The target was a pectate lyase superfamily protein from Rhodopirellula maiorica, possibly a single domain of it. Its site consisted mainly of exposed strands and their neighboring loops, offering backbone groups for hydrogen bonding alongside nonpolar side chains. All structures and binding changes described here came from a computational model, and none was observed in an experiment.

Target sequence: MLGESDDVARTLDRATTTTARLQAALDAAAGGVLLIGEGEYLIASTLRIPPSTRVEGAGPMDVWSDVRGGTVLETFGVGTTDTWQDTGKPELDNLSPLLVFAGNNVRLSNIGLRTGADSSRWDVGVLMPSVKRCSLEHVAIHGPWKVAACLLDATWSPRNKRMVALHGGKINRLDE

Starting design, a 68-residue minibinder: LLEIEVNPEEGRVEINGEPARVRILERTDNTIEFEADYNPDGDHPRRARIRITLYPYYFTLDLEILED

The predicted pose of the binder on its target:
């Protein structure tokens, strides 16, 4: 359907623009604080949070109390293949994260992460590869994520990558 | 790879599909808070404090990587 293809293409353009603007804001706020205002933001490719950077939304968007007061990052399109190949479990080698903590001392708070209905291959909410002194505070996980948060420790062995995945199997059932 | 699956309603935490011993810090009808070692076979433990709160259609995640 030409109308559907045009709508998807326009939405992908907007999501790509939003993603690029958010990434530029992240880079500009490196070492400091980025405040993301309330709203739902369509994200077309992985966002990387620089070291020593705090990202705060307007709230985790409690859909039952007040959606007007929150910030949600929602996936759109096809997830970007993760560069963290060779995790020791082939089924996880091509993870597609929404957010990557690109270094130590990163904090993410008061924000929701949602898989969009028109998106695919978005497997990880937050990827934390071999990072220290990082945290999540009041981060809402919406929709089915294969891995809500992934702690990856590749510093102990070249061939023994360690990953802590918060698998949403039970939560996926509640979300459906 | 360590996959941690949490069932807050039953107060269970599983690692790679098996029940795991973690330090439970808090449990309620919809919340579980615990500490887990995500590098148990390594020379240095890597611990995280994790709190999951369930709501009907989503959950909230609080996570702090503990510094040693």
């Amino acid at each position: 359907m030409l109308g559907e293809s045009d709508d998807v293409a326009r939405t992908l353009d907007r999501a790509t623009t939003t993603t690029a603007r958010l990434q530029a804001a992240l880079d500009a706020a490196a070492g400091g604080v980025l405040l993301i205002g309330e709203g739902e933001y369509l994200i077309a490719s992985t966002l990387r949070i620089p070291p020593s950077t705090r990202v705060e939304g307007a709230g985790p968007m409690d859909v039952w109390s007040d959606v007007r007061g929150g910030t949600v990052l929602e996936t759109f399109g096809v997830g970007t293949t993760d560069t963290w190949q060779d995790t020791g479990k082939p089924e996880l080698d091509n993870l597609s994260p929404l957010l990557v903590f690109a270094g130590n001392n990163v904090r993410l708070s008061n924000i929701g992460l949602r898989t969009g209905a028109d998106s695919s291959r978005w497997d990880v909410g937050v990827l934390m590869p071999s990072v220290k002194r990082c945290s999540l505070e009041h981060v809402a996980i919406h929709g089915p994520w294969k891995v809500a948060a992934c702690l990856l420790d590749a510093t102990w062995s070249p061939r023994n990558k360690r990953m802590v995945a918060l698998h949403g199997g039970k939560i996926n059932r509640l979300d459906e | 790879l360590l996959e941690i699956e949490v069932n807050p309603e039953e107060g269970r935490v599983e690692i790679n599909g098996e029940p795991a011993r973690v330090r439970i810090l808090e449990r309620t009808d919809n919340t579980i808070e615990f500490e887990a070692d995500y590098n148990p076979d390594g020379d240095h433990p890597r611990r995280a404090r994790i709190r999951i709160t369930l709501y009907p259609y989503y959950f909230t995640l609080d996570l702090e990587i503990l510094e040693d």

The binder began with two strands paired to the target. Its first strand ran along target M163 to A165, while its sixth, around binder F59 to I65, hydrogen-bonded to the target backbone between C134 and I141. Every edit below was made in the binder.

## Design 1: P56K

P56K was predicted to be neutral relative to the starting design. The loop proline had rested against target W64, whereas lysine only grazed target N172 and D175. Its positive charge formed no salt bridge with that aspartate, and the edit was not kept.

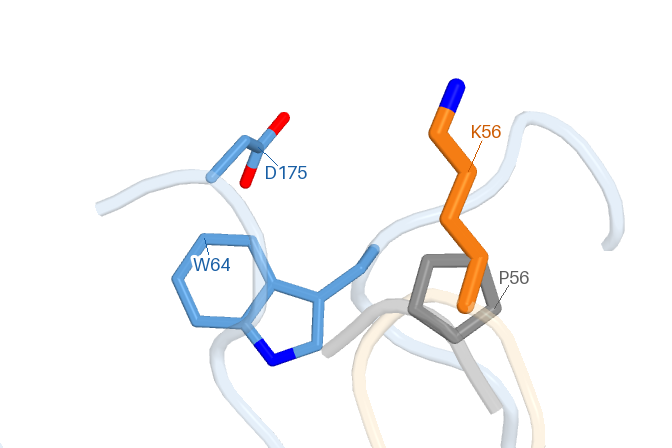
P56K with target W64 and D175, showing the old side chain in gray, the new one in orange and the target's residues in blue. Each close-up shows one of several predicted models, with close polar atoms joined by dashes; only those that persist from model to model count as bonds in the text.

## Design 2: L1P

The model rated L1P, at the binder's N-terminus, as harmless. Leucine had touched target K89, L92 and M163, and the more compact proline held on to K89 and M163. The contact with L92 therefore seemed dispensable, but with nothing gained, leucine stayed.

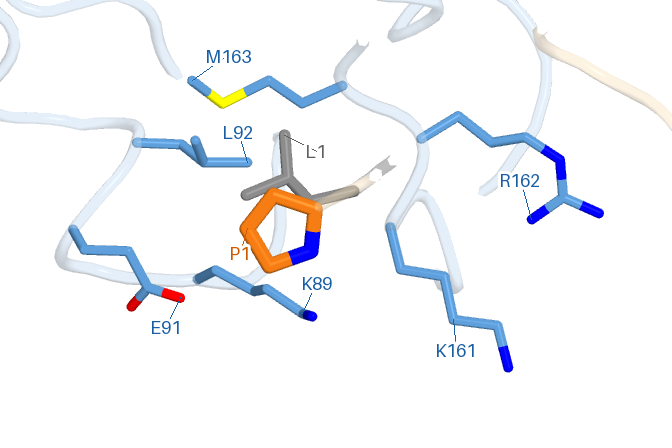
L1P with target residues including K89, L92 and M163.

## Design 3: E64V

E64V, in the sixth strand, was also predicted to be neutral. Glutamate and valine alike only brushed target C134 and S135. Valine generally suits strands, but it found little to cover here and was not adopted.

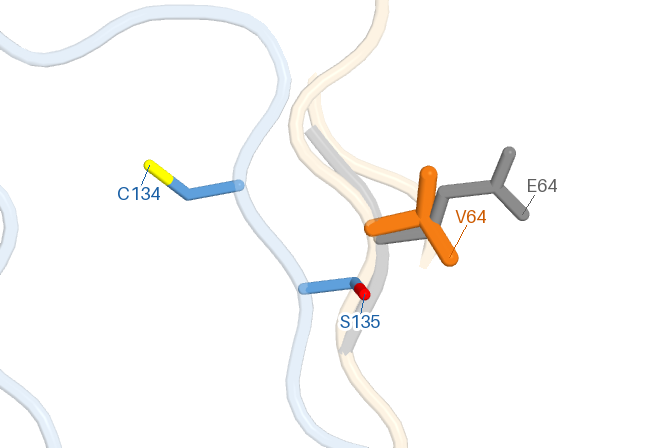
E64V with target C134 and S135.

## Design 4: I4M

With I4M in the first strand, the binder was about as likely to bind, by the model. The flexible methionine reproduced isoleucine's packing against target V164 and L166, and the backbone hydrogen bond to target A165 persisted. Binder E5 also gained a salt bridge to target K170, yet the starting design remained the best so far.

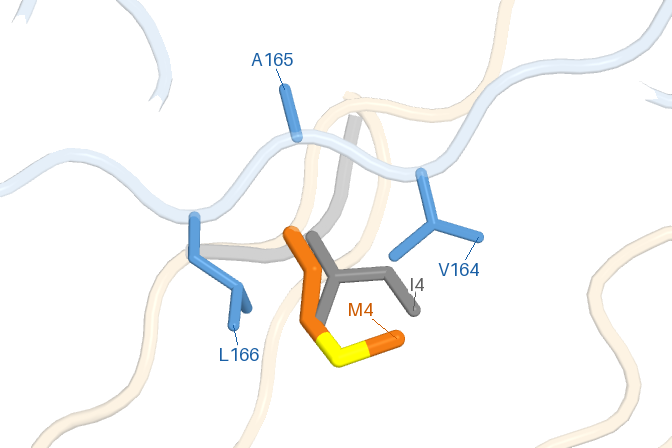
I4M with target V164, A165 and L166.

## Design 5: Y38L

Y38L was computed to be neither favorable nor unfavorable, and was set aside. Leucine at this loop position met target L151 and V164 just as tyrosine had, suggesting that nonpolar contact mattered more than the ring or hydroxyl. Elsewhere, binder R46 gained a hydrogen bond to the backbone of target V131 and binder D62 reached target E137, while binder N39 stopped packing against target R162.

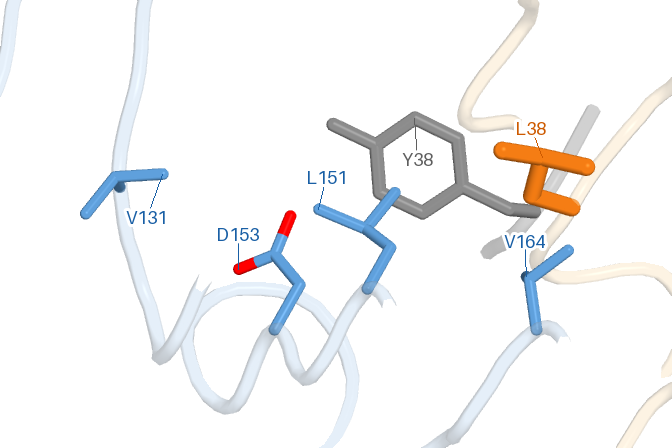
Y38L with target V131, L151, D153 and V164.

## Design 6: P56L

P56L was predicted to be harmless. Leucine gave up proline's contact with target W64 and merely skimmed target R173. Since neither a charged nor a nonpolar replacement had mattered, this loop position probably contributed little, and proline was retained.

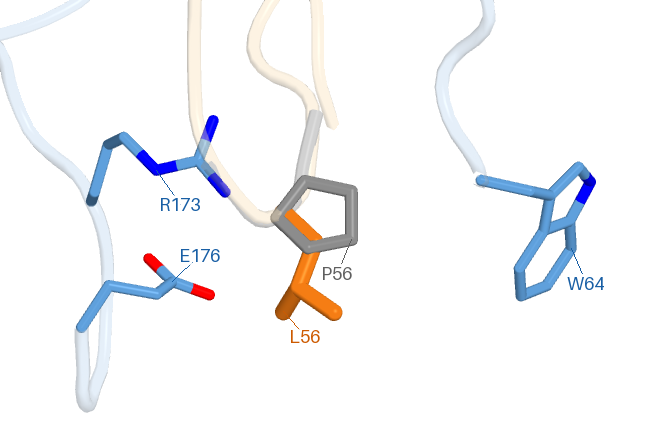
P56L with target W64, R173 and E176.

## Design 7: Y57F

The prediction for Y57F, in the same loop, was neutral. Tyrosine had leaned on target W64, but phenylalanine, which lacks only the hydroxyl, made no lasting contact with the target. The lost contact evidently cost little, and the starting design still stood.

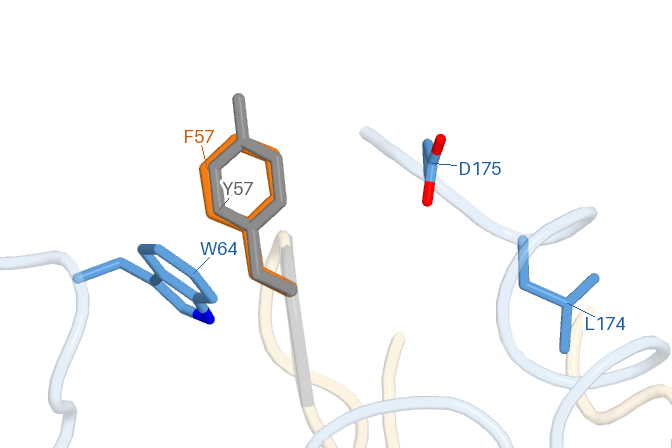
Y57F with target W64, L174 and D175.

## Design 8: T60I

T60I, in the sixth strand, was predicted to be beneficial. Threonine had packed only against target A140, whereas isoleucine also reached target P60, H138 and V139. Both side chains branch at the beta carbon, which suits a strand, but isoleucine is larger and wholly nonpolar. It probably helped by covering more of this patch while preserving the strand's shape. This became the best design so far, and later edits were built on it.

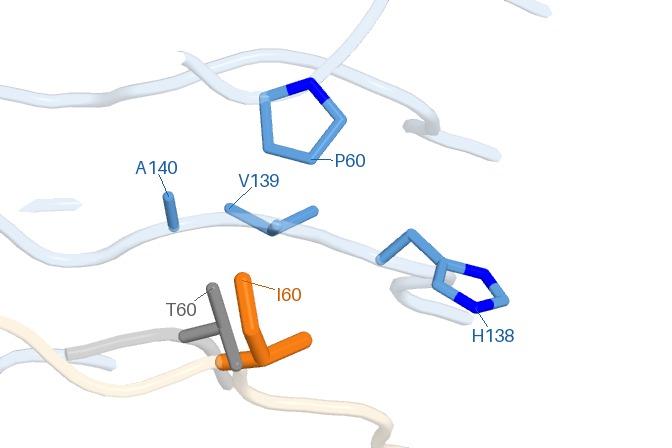
T60I with target P60, H138, V139 and A140.

## Design 9: I4V

Added to the T60I design, I4V was predicted to be neutral. In that background, isoleucine's only clear contact had been its backbone hydrogen bond to target A165. Valine kept this, added another to target H167 and packed against target L166, while binder N39 gained a hydrogen bond to target R162. The extra contacts brought no computed advantage, so the edit was dropped.

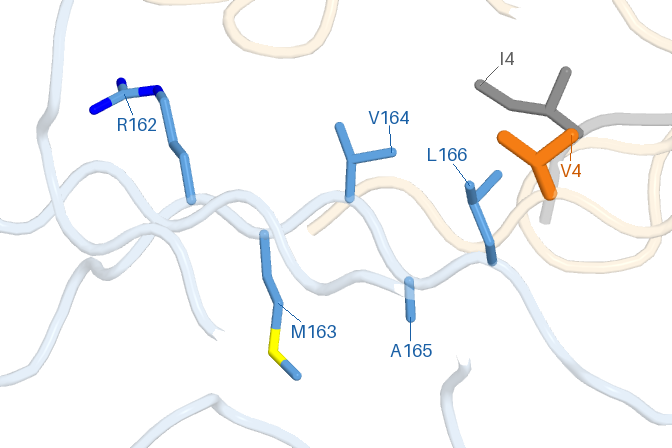
I4V with target residues R162 to L166.

## Design 10: G42S

The loop edit G42S came out as harmless in the prediction. Glycine had lain just within reach of target N160, and serine had no consistent target contact. Binder L63 also lost touch with target L151, at no evident cost. The T60I design remained the best so far.

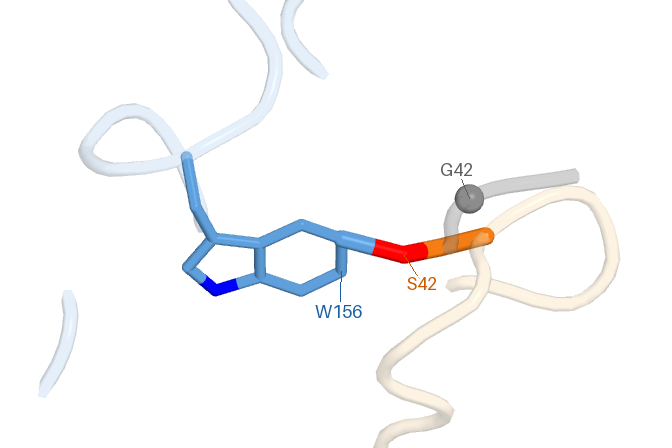
G42S with target W156.

## Design 11: Y57G

By the model, Y57G left the binder no more or less likely to bind. Removing the side chain ended the contact with target W64, leaving only a glancing one with target G143. The binder shifted: its E5 and N7 met target L174, its V6 formed a backbone hydrogen bond with target N172, and its I65 left target V131. These changes may have offset each other, and the edit was not carried forward.

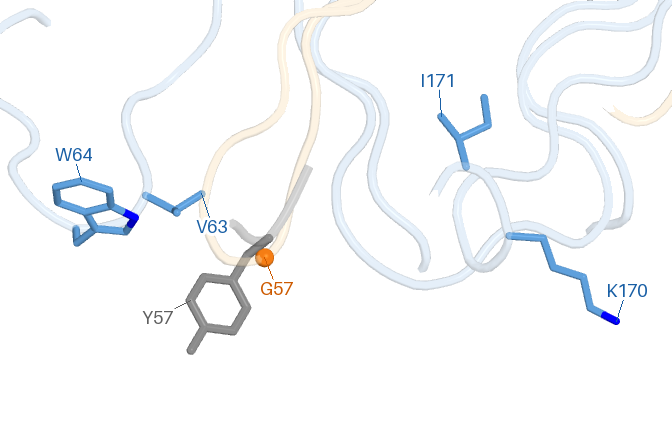
Y57G with target V63, W64, K170 and I171.

## Design 12: P19G

P19G was computed to be strongly favorable. Neither proline nor glycine at this loop position made a stable contact with the target, so the effect appeared indirect. Binder V6, however, now packed against target L166 and formed a backbone hydrogen bond with target H167, extending the first strand's pairing.

Proline restricts the backbone and glycine frees it, so the edit may have let that strand settle more closely against the target. The contacts alone did not establish this mechanism. The design with T60I and P19G became the best so far.

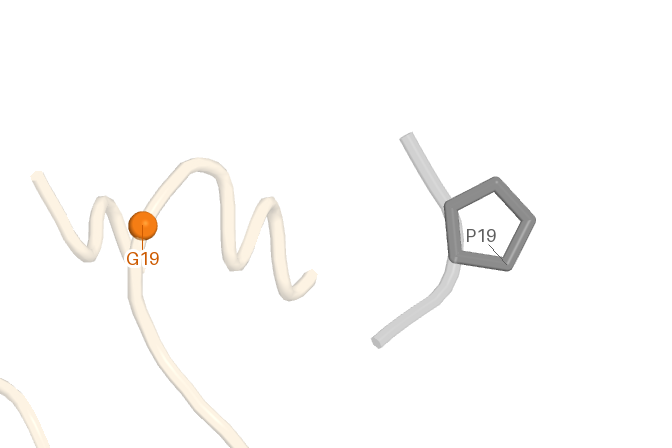
P19G, with the old binder laid onto the new pose and no target residue near enough to be drawn.

## Design 13: F59D

F59D, in the sixth strand, was predicted to be severely deleterious and was rejected. Phenylalanine had nestled against target I141, L166 and G168 while its backbone hydrogen-bonded to I141. With aspartate, the model could not place the binder reliably, so no new contacts could be read. The likely cause was the exchange of a large nonpolar ring for a small charged group, which is costly to bury away from water.

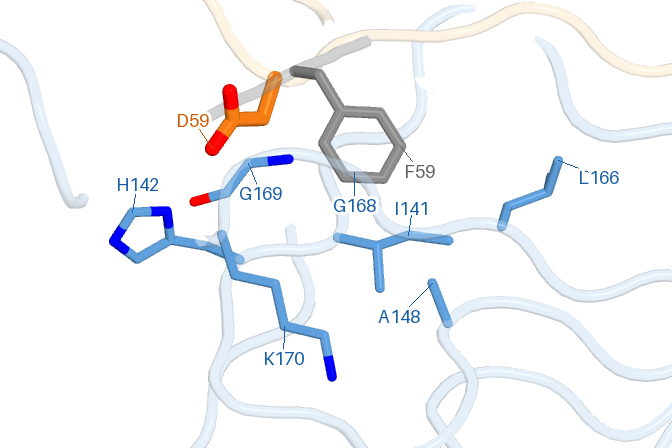
F59D with target residues including I141, L166 and G168.

## Design 14: L61Q

L61Q, further along that strand, made the binder less likely to bind, by the model. Leucine had packed against target L136 and L166, and glutamine lost both contacts, keeping only the backbone hydrogen bond to target V139. The binder also shifted, losing the backbone bond from its L2 to target M163, the packing of its V6 on target L166 and that of its Y38 on target R162. A new contact between binder E5 and target K170 did not compensate. A polar amide probably suited this greasy patch poorly, and leucine stayed.

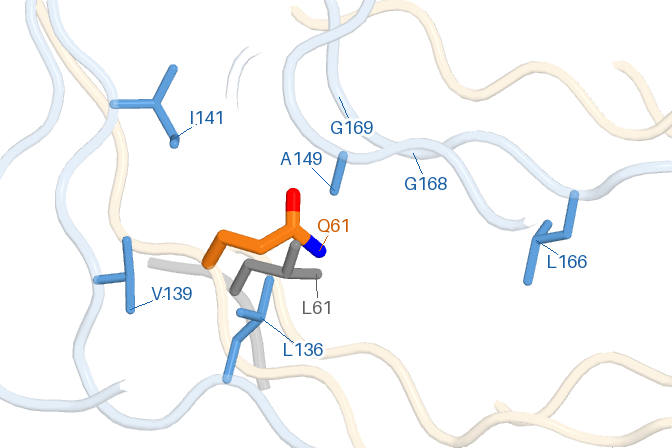
L61Q with target residues including L136, V139 and L166.

## Design 15: E5F

E5F, in the first strand, was predicted to be neutral. Glutamate had hardly reached target H167, while phenylalanine lay against H167, R173 and L174. The contacts did not explain why this wider coverage failed to help, and the best design so far was unchanged.

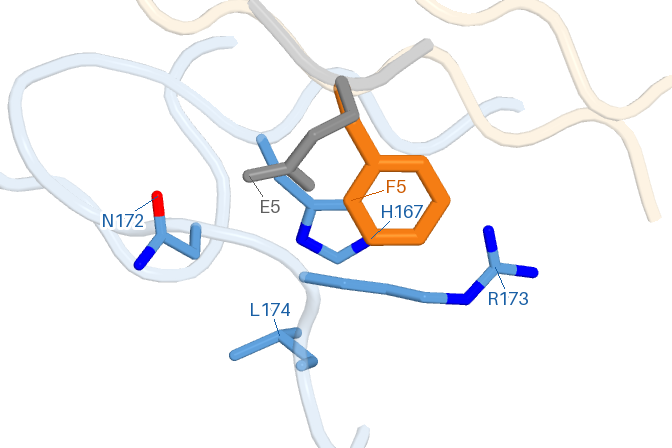
E5F with target H167, N172, R173 and L174.

## Design 16: L61Y

L61Y was computed to be unfavorable and was discarded. Tyrosine preserved leucine's packing against target L136 and L166 and the backbone bond to target V139, and it also reached target A149. Yet binder V6 again lost target L166, and binder Y38 lost target R162. Together with L61Q, this suggested a position suited to a moderately sized, wholly nonpolar side chain, where added bulk or polarity disturbed other contacts.

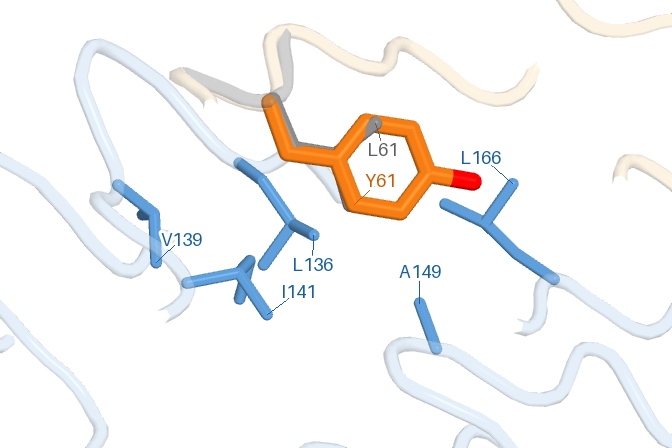
L61Y with target L136, V139, I141, A149 and L166.

## What the predictions favored

The best design overall was design 12, carrying T60I and P19G. It was far more likely to bind than the starting design, by the model, and its interface was predicted with confidence.

Final design: LLEIEVNPEEGRVEINGEGARVRILERTDNTIEFEADYNPDGDHPRRARIRITLYPYYFILDLEILED

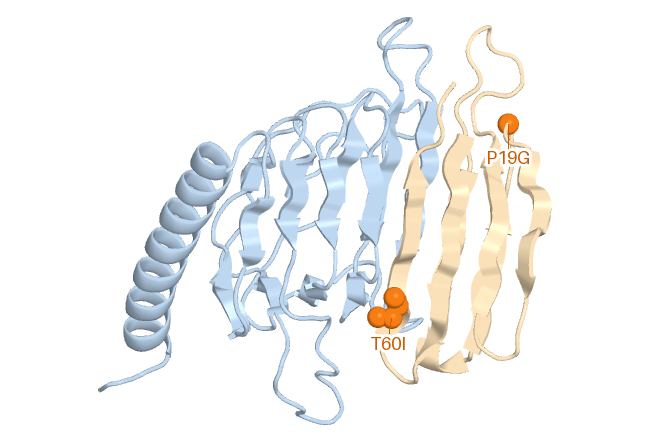
The final complex, with the target in pale blue, the binder in pale orange and the side chains that differ from the start as orange spheres.

The predictions favored a binder that paired with the target's backbone on two fronts: binder L2, I4 and V6 along target M163 to H167, and binder F59, L61, L63 and I65 along target C134 to I141. Nonpolar side chains filled the space between, with target L166 touched from both strands. Binder Y38 covered target L151 and V164, and binder R46 formed a salt bridge with target D153, although that pair was never tested by an edit.

The clearest predicted preferences were a large nonpolar ring at binder position 59, isoleucine over threonine at 60, leucine at 61 and glycine over proline at 19, away from the interface. Binder positions 4 and 38 accepted other nonpolar residues, while 1, 5, 42, 56, 57 and 64 tolerated the edits tried without benefiting. The changes to avoid, by the model, were a negative charge at position 59 and a polar or bulky replacement at 61.